# Shaping a nanobody against the toxin RelE

A histidine sits at the end of a helix on the bacterial addiction module toxin RelE, offering a ring that can both pack and form hydrogen bonds. Beside it, helix and strand residues make a largely hydrophobic surface, the site for the nanobody studied here. All structures and binding effects described below are computed predictions and should not be taken as laboratory results.

Target sequence: MSRVREIVRSTQFKRDFKKISASGRYSVSDFLEVVNLLAHDIPLPQKNRDHALTGEWKGFRECHIKPDWLLIYEKPQGQLILVLARTGSHSELF

Starting nanobody: QVQLQESGGGLVQPGSSLRLSCAASGFTFEDYTMHWVRQAPGKGPEWVSIISSSGDATNYATSVKGRFSISRDNPSKTLYLQMNSLRPEDSAVYYCARFTLFLGDNYDRFKPDFYRGQGTQVTVSS

Predicted structure:
């Protein structure tokens, strides 16, 4: 069986996610699919536009669950964890 | 009740092809990432392949890459594994699996969830 990363959520991610799930605007299942690919270390398909961040987010990556639904995450070197840092629209996060 | 039933295994010669099928029921199949796992006698389980819920992302264990192809048909709730150029080391019981992390109550934590069928035997022997 392939290894699966343990999920760690930041305090701000928990707030971000509660806001999104309460809105009813987006499907939680779309989010869970992306997280499951990330946790199993499967490359995200091109539609998710996965890429590294720079500057204050150095070491983190960003992907698109939907065109304007972003997930900021990190896979710390040497650890079998997936850190979920932020989620939301471009305007909410940047 | 999640149910997964594999079929299509058999006894074949090296170099042969087989297509495994997995019929899924008891859950919304099209919402889940699906896996193939195999287990040879005296060995632990080995991951073989994964496919995303839509089918647009796949990956394979190095030992089968280029020879095996995973696919799914969401309307018929069926997962497939096309196995080409079979080798004796591919002999195993093959399992269709749903392995996913889901959110618990109030979205407080992720919890692992794992279901598999009874498996289908593939034996490759000269």

Residues are numbered sequentially along each chain, without an antibody numbering scheme. At the start, the nanobody's CDR3 loop lays L101, L103 and F110 on the hydrophobic surface, while CDR2 and the framework meet neighboring parts of RelE. Each mutant is built from, and compared with, the current lead, meaning the best design so far.

## CDR3 and the surface between strand and helix

The first mutant changes P to F at position 112 in CDR3, and predicted affinity rises sharply. Proline makes no lasting contact, whereas phenylalanine packs against target V4, I7, A39 and H40, probably covering nonpolar surface that the smaller residue cannot reach. The pose shifts too: binder W47 gains target I42 and P43, while binder S53 loses its hydrogen bond to target E33. This mutant becomes the current lead.

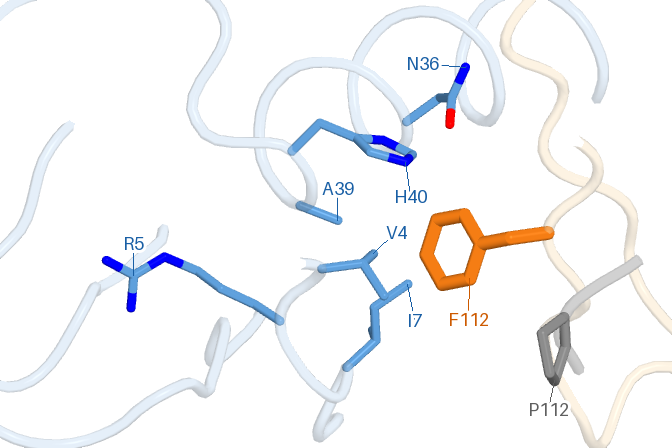
P to F at position 112, with the old side chain gray, the new one orange, and target residues including V4, I7, A39 and H40 blue. Here and below, any dashes link polar atoms that lie close in one sampled model; a bond that most other predictions lack is treated as absent in the text.

Combining A to L at position 57 in CDR2 with F to Y at position 99 in CDR3 gives a much poorer predicted binder. In the current lead, A57 touches target P45 and K47, while F99 meets target I42 and makes a backbone hydrogen bond to target N36. The mutant cannot be placed reliably, so the role of each change is unclear.

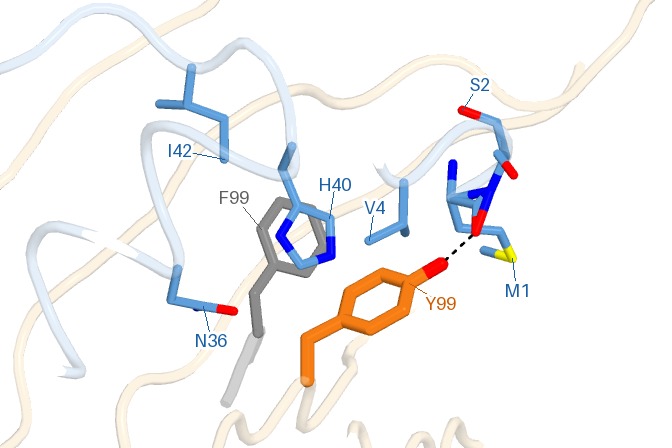
F to Y at position 99, near target N36, H40 and I42.

With L to F at position 101 and F to Y at position 110, predicted affinity falls steeply. L101 lies against target I7, L32, V35 and N36, and F110 against target I7, R9, F31 and L32. No dependable pose emerges for the mutant. Extra bulk or a hydroxyl could each fit badly in this mostly nonpolar region.

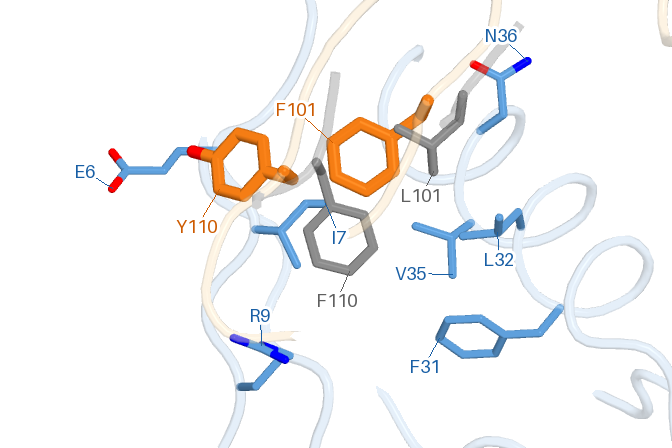
L to F at position 101 and F to Y at position 110, among target I7, R9, F31, L32 and V35.

Pairing T to G at position 100 with L to F at position 101 is predicted to destabilize the complex greatly. Position 100 only grazes the target either way. In a shifted pose, F101 keeps target I7 but trades L32 and V35 for V4 and A39. The ring may not fit where leucine does, though glycine could also loosen the loop.

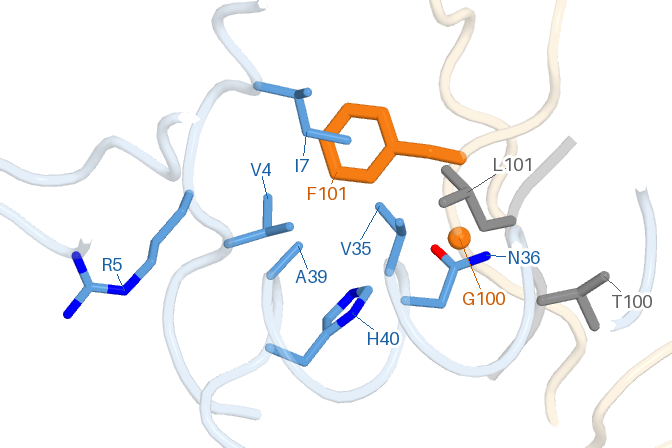
T to G at position 100 and L to F at position 101, with target V4, I7, N36 and A39.

## CDR1 and CDR3 along the helix

The next mutant carries T to S at position 33 in CDR1 and F to Y at position 102 in CDR3, and it is a better predicted binder. Binder T33 only brushes target E33, whereas serine forms a hydrogen bond with it. Either ring at position 102 makes just a glancing contact with target L32. The new bond is a plausible explanation, but neither change is tested alone. Both are carried forward.

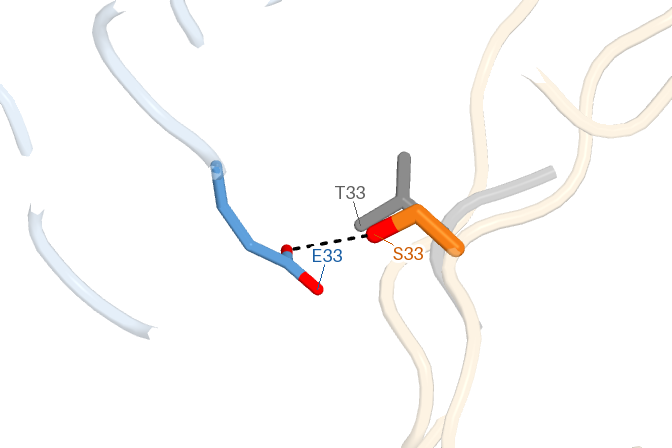
T to S at position 33 of the binder, beside target E33.

Changing F to P at position 99 leaves predicted affinity about the same. Phenylalanine packs against target M1, H40 and I42, while proline meets target L32 and N36 in a different pose. Because the binder has moved, this does not show that the two residues do the same job. The current lead keeps F99.

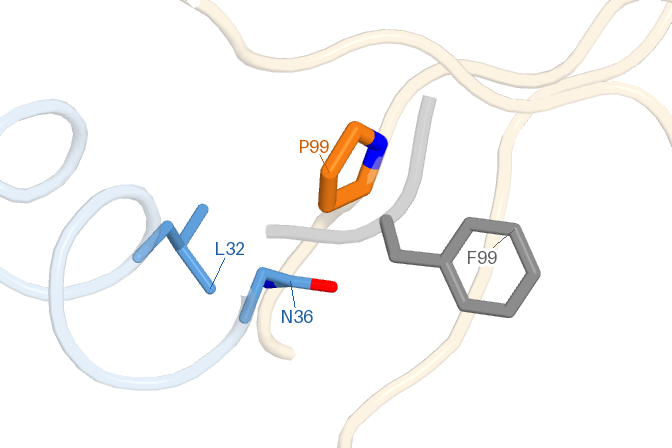
F to P at position 99 near target L32 and N36, with the old binder laid onto the new pose.

## CDR2 and the nonpolar side chains of CDR3

Predicted affinity is far lower after N to L at position 59 in CDR2 and F to M at position 110. N59 hydrogen-bonds to the backbone of target P43 and L44, which a leucine side chain cannot do. Methionine, meanwhile, removes the ring lying against target I7, R9, F31 and L32. Either loss could matter, and there is no reliable pose to inspect.

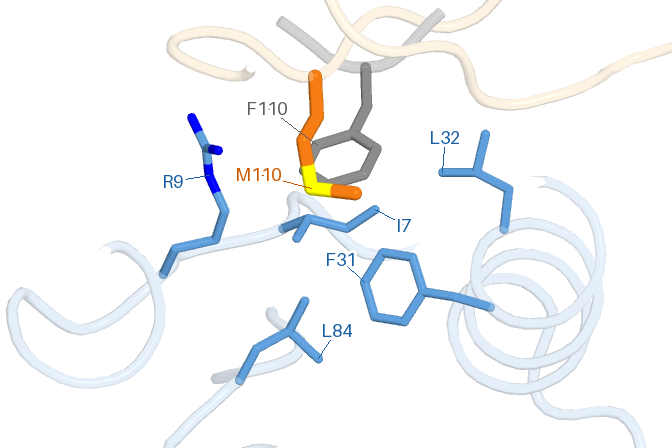
F to M at position 110, with target I7, R9, F31, L32 and L84.

On its own, L to S at position 101 causes a large decrease in predicted affinity. The mutant has no trustworthy pose, but small, polar serine is unlikely to replace leucine's packing against target I7, L32, V35 and N36. Together with the phenylalanine mutants, this suggests a preference for a medium-sized hydrophobic side chain.

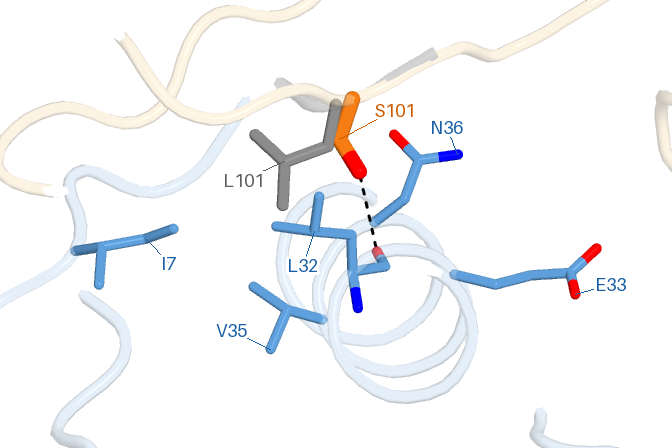
L to S at position 101, facing target I7, L32, V35 and N36.

A mutant with D to Y at position 56 in CDR2 and F to M at position 110 is a far poorer predicted binder. D56 skims target K47, and tyrosine finds no stable partner. M110 retains target I7 and F31 but loses R9 and L32. A flexible chain may cover this surface less well than a broad ring, although the change at position 56 could contribute.

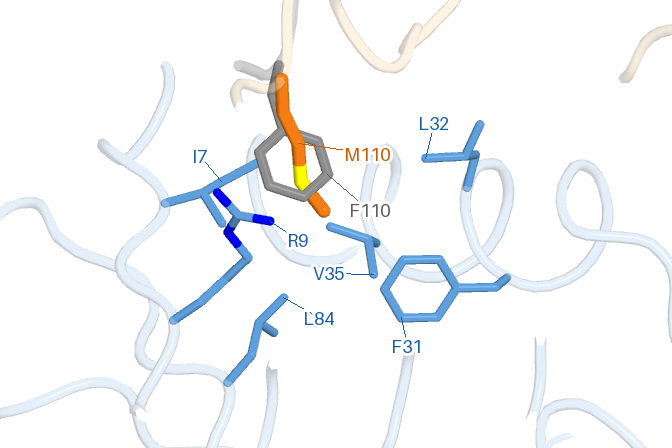
F to M at position 110, among target I7, R9, F31, L32 and V35.

Making F to Y at position 99 while reverting Y to F at position 102 lowers predicted affinity greatly. Both positions keep their contacts. Elsewhere, binder N59 loses its bond to the backbone of target P43 and binder F112 gains target N36, differences that hardly explain so large an effect. Tyrosine at position 99 is suspect, though it appears only alongside other changes.

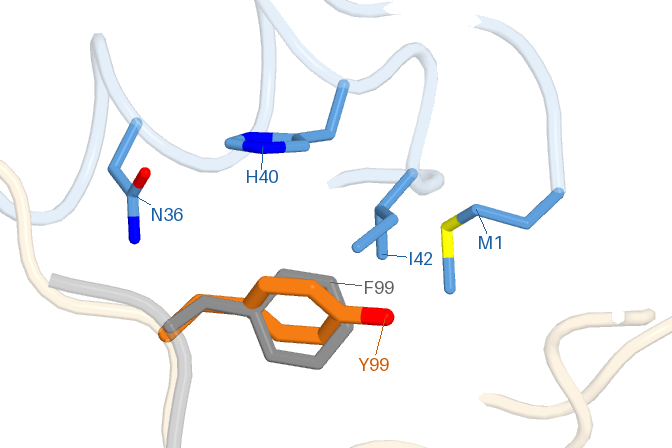
F to Y at position 99, with target M1, N36, H40 and I42.

## The patch around target V4 and H40

The single change F to T at position 112 is predicted to destabilize the complex strongly. Threonine holds none of the ring's contacts with target V4, I7, A39 and H40, and binder F114 also loses target M1. The short side chain probably cannot span the gap.

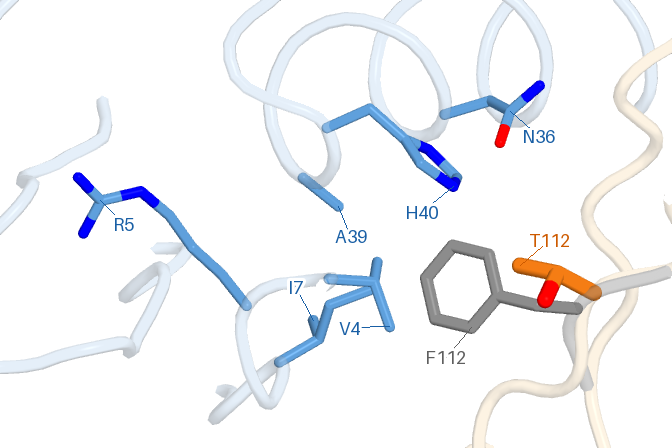
F to T at position 112, opposite target V4, I7, A39 and H40.

With F to S at position 112, predicted affinity falls a long way. Serine makes no persistent contact with the patch. A salt bridge appears between binder D56 and target K47, but it evidently does not make up for the lost packing.

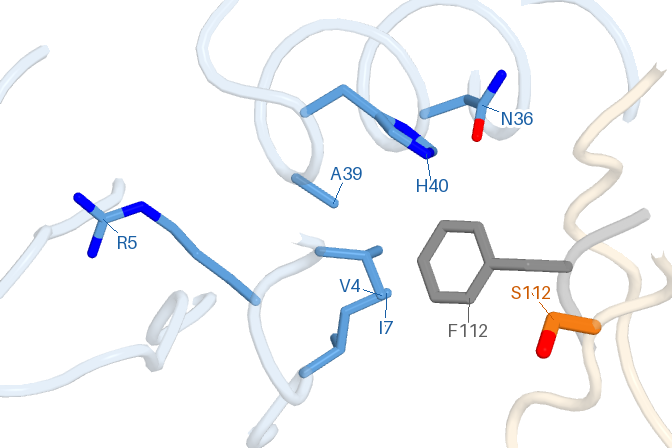
F to S at position 112, opposite target V4, I7, A39 and H40.

Joining A to S at position 57 with F to S at position 112 yields a much poorer predicted binder. S57 has only faint contact with target P45 and K47, where alanine packs against K47, and S112 scarcely reaches target V4. The previous mutant suggests that losing the ring is explanation enough.

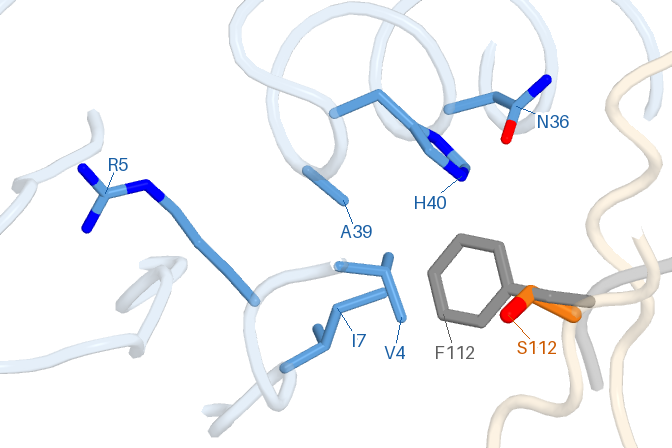
F to S at position 112, with target V4, R5, I7 and H40.

After L to Y at position 103 and F to E at position 112, both in CDR3, predicted affinity decreases sharply. L103 rests on target L32 in the current lead, and the mutant's placement is too uncertain to assign contacts. A carboxylate would probably be costly to bury on the patch that F112 covers, but the tyrosine's effect cannot be separated out.

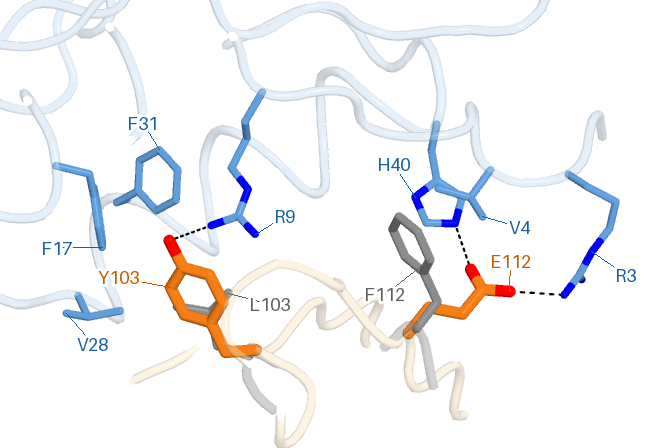
L to Y at position 103 and F to E at position 112, with target V4, F17, F31 and H40.

When G to S at position 104 accompanies F to S at position 112, predicted affinity is much lower. Neither residue at CDR3 position 104 engages the target consistently, and S112 merely brushes target H40. New contacts elsewhere, including binder H35 against target I42, do not appear to compensate for the missing ring.

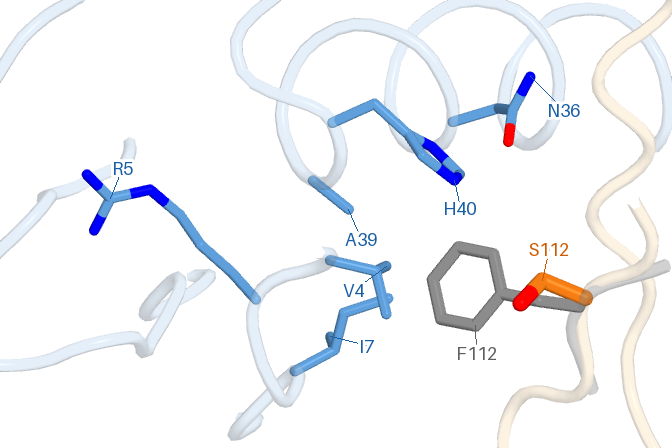
F to S at position 112, near target I7, N36, A39 and H40.

Changing F to D at position 114 in CDR3 increases predicted affinity. Phenylalanine packs against target M1, whereas aspartate forms a hydrogen bond with target H40. A carboxylate is a good acceptor for a histidine NH, which may explain the gain. Binder F110 also picks up target L84, while CDR2 loses contacts with target L37, P43 and K47. This mutant becomes the current lead.

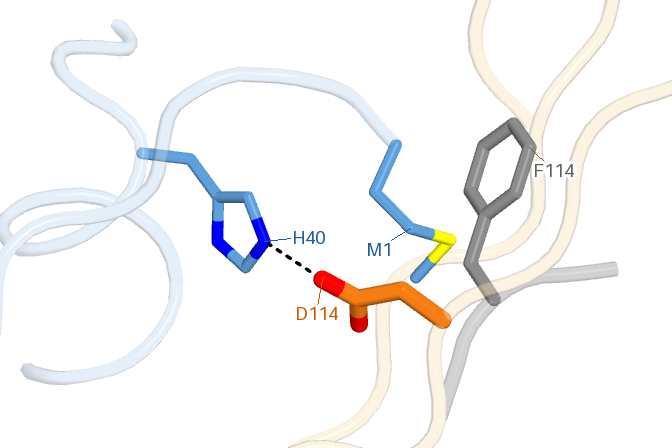
F to D at position 114, beside target M1 and H40.

## The periphery of the binding loops

With E to S at position 30 in CDR1 and S to D at position 52 in CDR2, predicted affinity is essentially unchanged. Neither position holds a contact with the target before or after, which probably explains why the altered charges matter little. The changes are not kept.

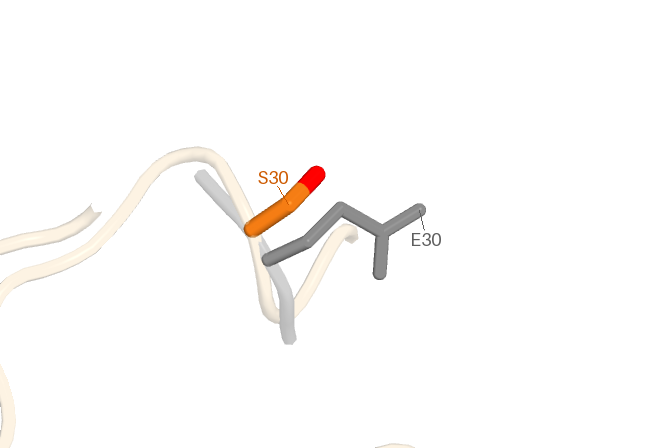
E to S at position 30, with no target residue close enough to draw.

Introducing N to S at position 106 and D to E at position 113 gives a comparable predicted binder. Both CDR3 positions remain without a regular partner on the target. Binder D114 adds packing against target H40, while binder L103 loses target F17. The current lead stays in place.

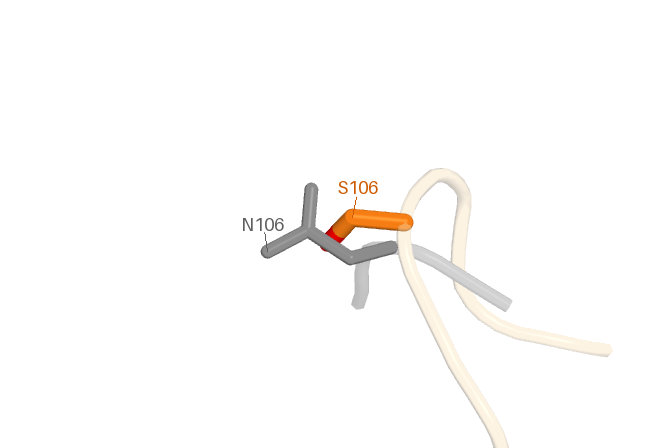
N to S at position 106, with no target residue near enough to show.

## The whole interface

The best design is a far better predicted binder than the starting nanobody, and its interface is modelled with confidence. It carries T to S at position 33, F to Y at position 102, P to F at position 112 and F to D at position 114.

Final sequence: QVQLQESGGGLVQPGSSLRLSCAASGFTFEDYSMHWVRQAPGKGPEWVSIISSSGDATNYATSVKGRFSISRDNPSKTLYLQMNSLRPEDSAVYYCARFTLYLGDNYDRFKFDDYRGQGTQVTVSS

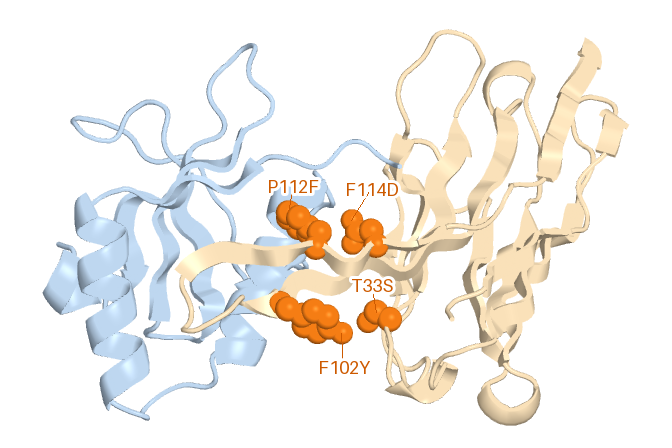
The final complex, with the target pale blue, the binder pale orange and the side chains that differ from the start as orange spheres.

The predictions favor a binder whose CDR3 covers RelE's nonpolar surface with well-matched hydrophobic side chains. The clearest preference is phenylalanine at position 112, against target V4, I7, A39 and H40. Leucine at position 101 and phenylalanine at position 110 join it around target I7, although the evidence for position 110 comes only from paired changes. Binder F99, L103 and framework W47 extend the packing, and binder F99 and D108 make backbone hydrogen bonds to target N36 and R9, respectively.

Polar changes are favored where they find a partner: aspartate at position 114 with target H40 and, less certainly, serine at position 33, whose bond to target E33 is not among the final model's main contacts. The predictions argue against small polar residues at positions 101 and 112. More tentatively, they disfavor glutamate at 112, phenylalanine at 101, methionine or tyrosine at 110, and tyrosine at 99. Changes confined to positions that do not touch the target bring little predicted benefit.